Changing a minibinder against a Mesonia dehydratase

A helical glutamate, flanked by small and hydrophobic side chains, marked this site on the 3-hydroxymyristoyl/3-hydroxydecanoyl-(acyl carrier protein) dehydratase from Mesonia.

Target sequence: MKKDTLINHQLLLQLIPQKDPFVMVSELYEANENEALTGFSIHSENILNHDDHFSEAGLIEHMAQSVALQDGYLAYQAKETEAKIGYIGAIKTAKFHRLPHIGEKIFTQVSLIQEFMGIKLSKIEVRDEKEKLIASAEIKTAIAPS

Starting 84-residue minibinder: MSREEIEKKLRELLEKEDPKGIKDFFDKLMPREGFGNDVIRHFFILKFVASLDPSKKEELEKLKEKVIKKVVSKVEEYAKEQNQ

This is the structural model for those sequences.
Amino acid sequence: MKKDTLINHQLLLQLIPQKDPFVMVSELYEANENEALTGFSIHSENILNHDDHFSEAGLIEHMAQSVALQDGYLAYQAKETEAKIGYIGAIKTAKFHRLPHIGEKIFTQVSLIQEFMGIKLSKIEVRDEKEKLIASAEIKTAIAPS
Amino acid sequence: MSREEIEKKLRELLEKEDPKGIKDFFDKLMPREGFGNDVIRHFFILKFVASLDPSKKEELEKLKEKVIKKVVSKVEEYAKEQNQ
């Protein structure tokens, strides 16, 4: 599946707090307050690979950075001058059906479950190019100025 | 600090599970970069994965070692840039 990105990669890197070598998200395809769709290509030099595949730790980082990218993009569209940083408060219901191999591209749906007083609970679903579910989690983040 | 001293201190802080110590350490070494928060988050995630599947212990130790080495290299790169 091929989709147009909402932003170029240079801007994407400005919208998340992570820096190389810890960046684990490559594209943003869709984003609003309720949902986002991101992409990530598994390169051989990725620090969170193990043997020939992306690790569970890598997938969790990717999920968290997808939420952060959604938040950063929304702030960018609202022309906010201060970055807001989401802190991981909890990771719930993490499931890993398989680990993507080096060379694969993954696509990740973020869906807002609820938000109350600066705490956001999101459902994250990671799928391969054939739209088969690879992994999922629910992640609570606290949003605060940087 | 030498590369060896940075690595030793980082390993001590990780063993103590001291996120404030990690943040303070990197705030001194790399002021205004926020790098300590990245380090804290990565090791929190590695610990979380280990709690889900103890059979992954060796894999996670190898990943931890890769992350430690990369973190130390990042500090060295930063120091070189400040001295130029």

All structures and binding outcomes here were computed, and none was measured.

That glutamate was the target's Glu61. The binder's third helix lay across it and the neighbouring Ala57 and Ile60, while the fourth met target loops carrying Pro21, Phe22 and Ile47 to His50. Each candidate was compared with the baseline, the best design up to then.

1. Ile45Asn, Lys56His and Lys70Trp together made predicted binding much weaker, with no reliable pose. Ile45 had rested on target Ala57, Ile60 and Glu61, Lys56 had formed a salt bridge with target Glu56, and Lys70 had lain against target Pro21 and Ile47. Lost hydrophobic packing, lost charge pairing or added bulk could each have been responsible.

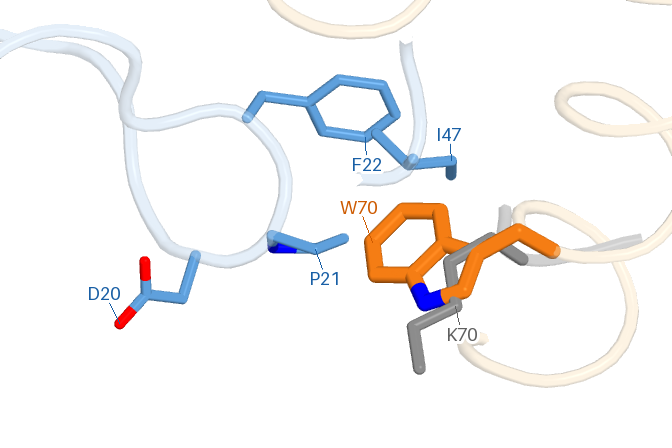
Lys70Trp near target Pro21, Phe22 and Ile47, with the old side chain gray, the new one orange and target residues blue. Each close-up shows one of several predicted models, with close polar atoms joined by dashes; the description keeps to bonds found in a majority of the models.

2. Arg41Tyr left predicted binding about the same. Arginine in the third helix had formed a salt bridge with target Glu61 and touched target Gln18 and Ile88, whereas tyrosine met only target Tyr87. The salt bridge therefore seemed replaceable, though the baseline stayed.

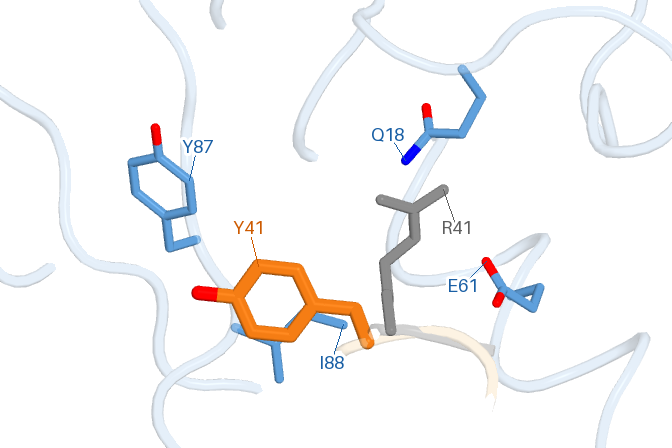
Arg41Tyr with target Gln18, Glu61, Tyr87 and Ile88.

3. With Val49Glu and Glu59Asp, the candidate was expected to be a far weaker binder and had no dependable pose. Val49 had packed against target Glu56 and Ala57, so glutamate there probably brought like charges together. Position 59, beside target His50, remained acidic, but its share of the loss was unknown.

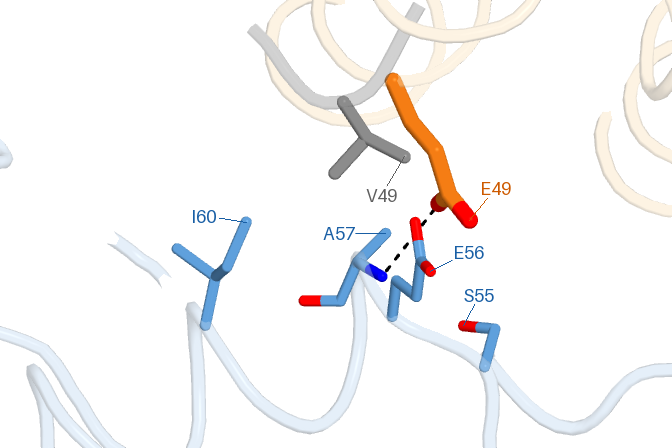
Val49Glu with target Glu56, Ala57 and Ile60.

4. His42Asn, Glu59Val and Lys74Val gave stronger predicted binding and became the baseline. Asn42 still touched target Phe22 but lacked histidine's hydrogen bond to target Glu61. In the fourth helix, Val59 kept the contact with target His50 while removing a negative charge near target Glu56, and Val74 stayed on target Pro21. Binder Arg32 also gained a hydrogen bond to the target Asp20 backbone. Less repulsion may have helped, but no change was tested alone.

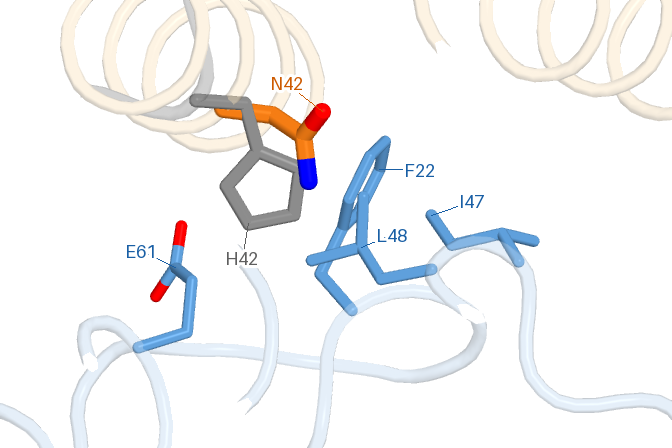
His42Asn with target Phe22, Ile47, Leu48 and Glu61.

5. Leu63Lys with Lys70Tyr was predicted to bind much more weakly, and no trustworthy pose emerged. Leu63 had covered target Leu48 and His50, where burying a charge would probably be costly. Tyrosine also put a broad ring where lysine had met target Pro21 and Ile47.

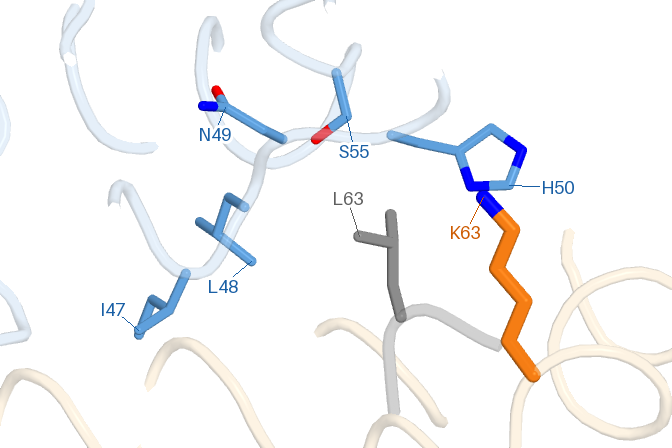
Leu63Lys, overlaid on the earlier design's pose, with target Ile47, Leu48 and His50.

6. Ile45Val, Val59Met and Lys66Asn made little difference to predicted binding and were not kept. Val45 retained isoleucine's contacts with target Ala57, Ile60 and Glu61, and Met59 still met target His50. Asn66 lost lysine's packing against target Ile47 and its hydrogen bonds to that loop's backbone, suggesting these were dispensable or compensated.

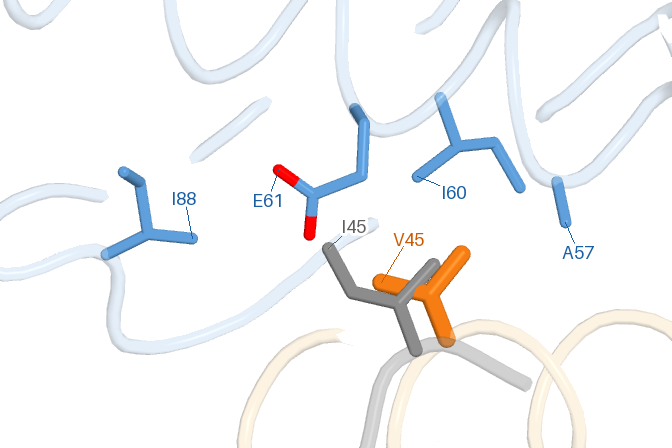
Ile45Val with target Ala57, Ile60, Glu61 and Ile88.

7. Predicted binding was far weaker after Leu46Lys, Leu52Phe and Val74Ala, and the pose became uncertain. Leu46 had sat against target Ala57, Leu52 had grazed target Ala94 and Phe96, and Val74 had touched target Pro21. A buried charge at 46 was a plausible cause, as were crowding at 52 and reduced packing at 74.

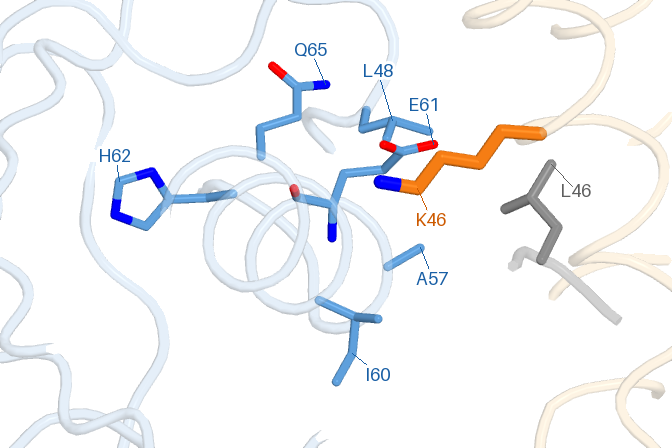
Leu46Lys, overlaid on the earlier design's pose, with target Leu48, Ala57, Ile60 and Glu61.

8. Asn42Trp and Phe44Met yielded essentially unchanged predicted binding, so the baseline stood. Asparagine had touched only target Phe22, while tryptophan also reached target Met24, Ile47 and Leu48 and hydrogen-bonded to target Glu61. Met44 gained a contact with target Ile88. However, binder Arg32 and Asp38 lost hydrogen bonds to the target backbone at Asp20 and Lys19, perhaps cancelling those gains.

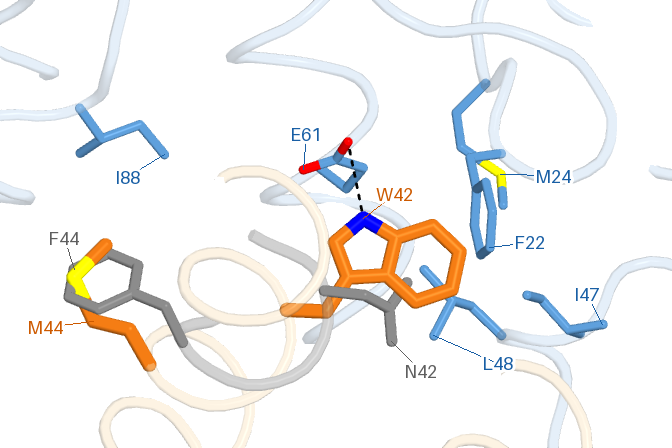
Asn42Trp and Phe44Met with target Phe22, Met24, Ile47, Leu48, Glu61 and Ile88.

9. The candidate carrying Asp38Lys and Lys70Ala was expected to bind about as well as the baseline, which remained. Asp38 had touched target Phe22 and hydrogen-bonded to the target Lys19 backbone; lysine bonded to the target Pro17 backbone instead. Ala70 kept target Ile47 and exchanged Pro21 for Phe22, so position 70 apparently needed neither length nor charge.

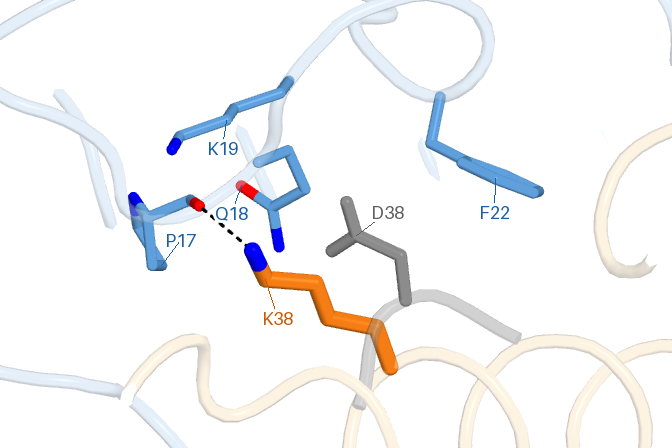
Asp38Lys with target Pro17, Gln18, Lys19 and Phe22.

10. Arg32Lys, Phe35Val and Asp38Ile also left predicted binding level and were set aside. Lys32 lost arginine's hold on target Lys19 and Asp20, and Val35 no longer reached target Phe22. Ile38 kept that ring but gave up aspartate's backbone hydrogen bond. A new salt bridge from binder Glu33 to target Lys19 may have compensated.

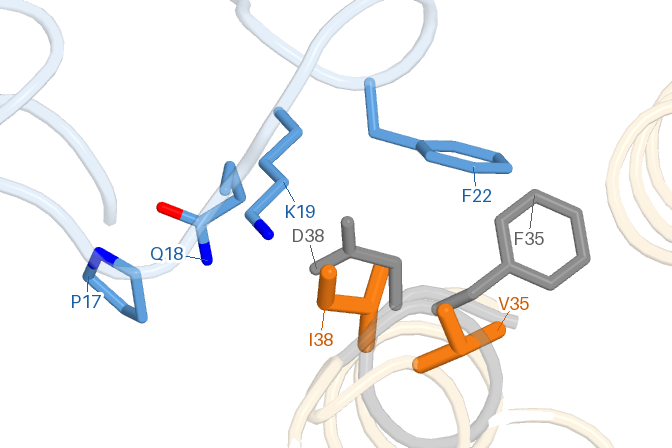
Asp38Ile and Phe35Val with target Gln18, Lys19 and Phe22.

11. With Lys62Ala and Val67Ile, the candidate was predicted to bind more tightly and became the baseline. Val67 had only brushed target Ile47 and Leu48, while the larger isoleucine packed against Leu48. Ala62 largely gave up lysine's contact with target His50, and binder Phe48 gained one with target Ile60. Better filling of the hydrophobic patch was a reasonable explanation, though either change could have contributed.

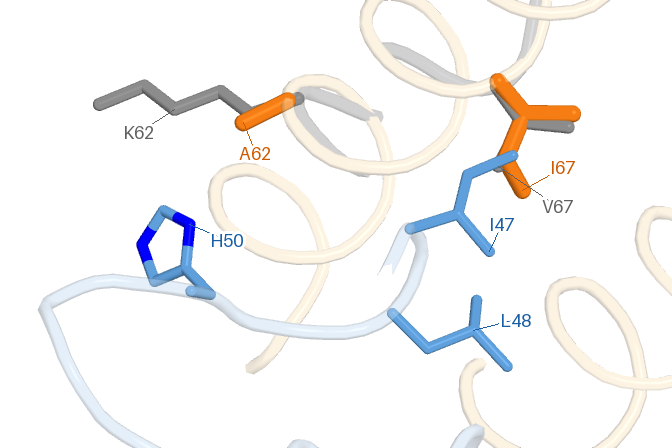
Val67Ile and Lys62Ala with target Ile47, Leu48 and His50.

12. Arg41Gln alone made predicted binding stronger and was carried forward. Glutamine replaced the salt bridge to target Glu61 with a hydrogen bond, made another to the target Ile88 backbone, and packed against target Tyr87 and Ile88. Binder Phe44 and Ile45 also reached target Ile88. The shorter amide, able to both donate and accept hydrogen bonds, probably seated the helix better than arginine or tyrosine had.

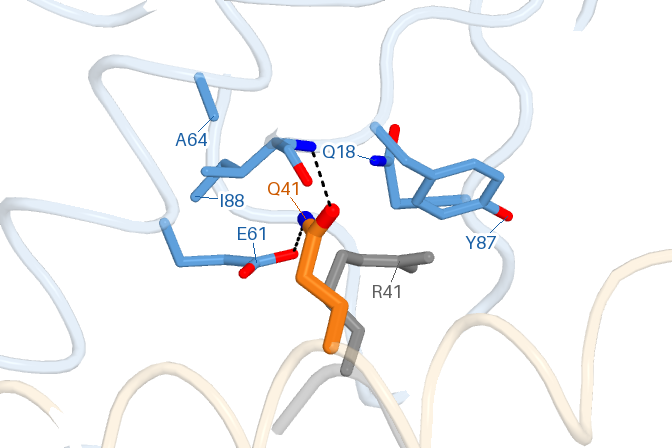
Arg41Gln with target Gln18, Glu61, Tyr87 and Ile88.

13. Ile6Ser, Asn37His and Gln41Arg produced an expected weaker binder. Arginine restored the salt bridge to target Glu61 but lost the hydrogen bond to the target Ile88 backbone, and His37 lost asparagine's contact with target Tyr87. Position 6 had no stable target contact either way. The result fitted a preference for glutamine at 41, though the other changes may have mattered.

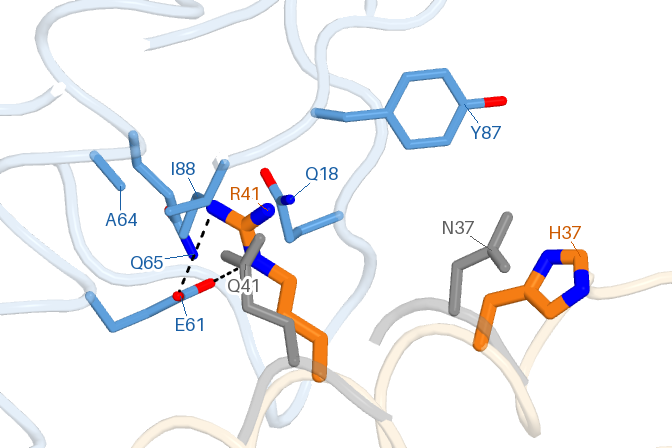
Gln41Arg and Asn37His with target Glu61, Tyr87 and Ile88.

14. Ile40Val weakened predicted binding. Neither residue made a lasting target contact, so direct contacts did not explain this. Binder Phe44 lost target Ile88 and binder Ile67 lost target Phe22, hinting that isoleucine supported the third helix from within the binder.

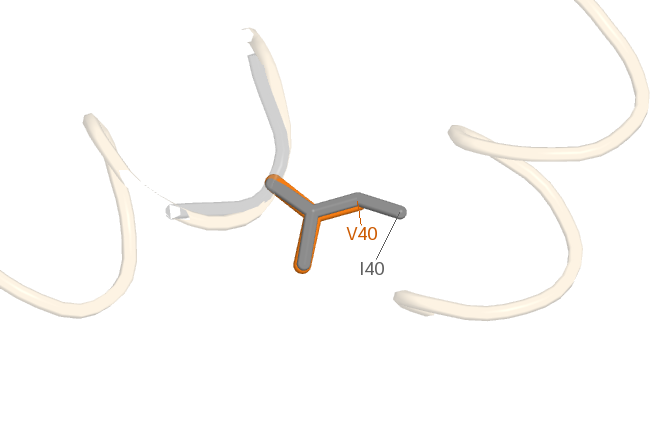
Ile40Val, with no target residue close enough to be drawn.

15. After Lys23Leu, Val39Ile and Val59Glu, predicted binding held steady, and the baseline was retained. Position 23 stayed off the target, and Ile39 touched target Phe22 as valine had. Glu59 kept target His50 but put a negative charge back near target Glu56, casting doubt on charge removal as the reason for candidate 4's gain.

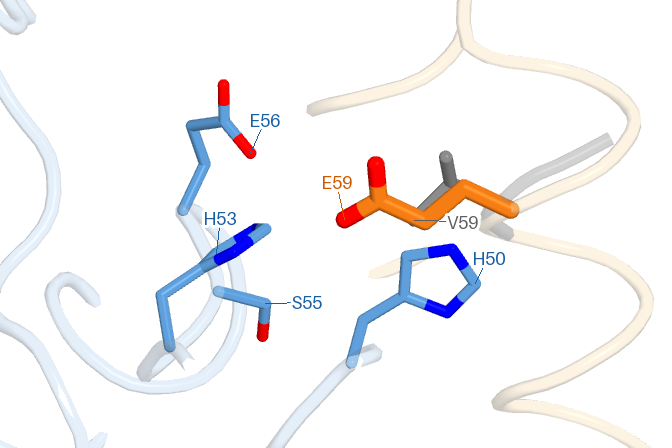
Val59Glu with target His50, Ser55 and Glu56.

16. Phe35Trp, Lys56Leu and Lys70Tyr were together predicted to bind far more weakly. Trp35 kept target Pro21 and Phe22 and added contacts with target Lys19 and Asp20, while Tyr70 kept lysine's partners. Leu56 lost the salt bridge to target Glu56, binder Gln41 lost its backbone hydrogen bond, and binder Phe48 left target Ile60 and Ala94. The extra bulk or missing charge may have shifted the third helix.

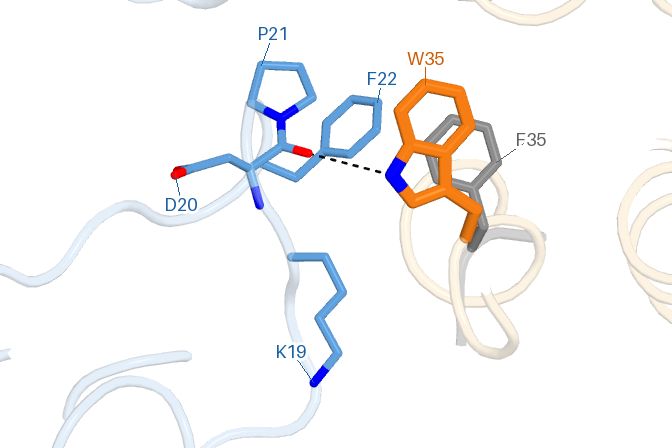
Phe35Trp with target Lys19, Asp20, Pro21 and Phe22.

The best design was candidate 12, combining Arg41Gln, His42Asn, Glu59Val, Lys62Ala, Val67Ile and Lys74Val. It had a confidently modelled interface and was predicted to bind far more tightly than the start.

Final sequence: MSREEIEKKLRELLEKEDPKGIKDFFDKLMPREGFGNDVIQNFFILKFVASLDPSKKEVLEALKEKIIKKVVSVVEEYAKEQNQ

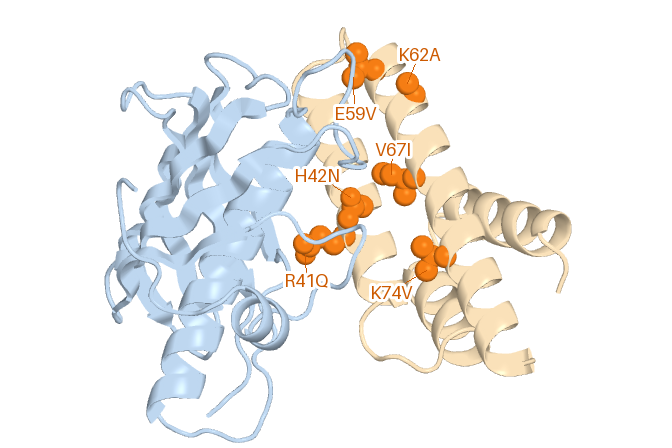
The final complex, with the target pale blue, the binder pale orange and side chains that differ from the start as orange spheres.

The predictions favored glutamine at binder position 41, bridging target Glu61 and the Ile88 backbone, the only improvement traced to a single change. Around it, they favored hydrophobic side chains at binder 44, 45, 46, 48 and 49, covering target Ala57, Ile60, Ile88, Ile91 and Ala94, with isoleucine retained at 40. Binder Leu63 and Ile67 suited the target's Ile47 and Leu48 patch, and binder Lys56 complemented target Glu56. Binder positions 38, 42 and 59 accepted varied chemistry.

The predictions argued against polar or charged residues at binder 45, 46, 49 and 63, large aromatics at 70, and removing the charge at 56. Each appeared only alongside other changes, so those warnings remained tentative.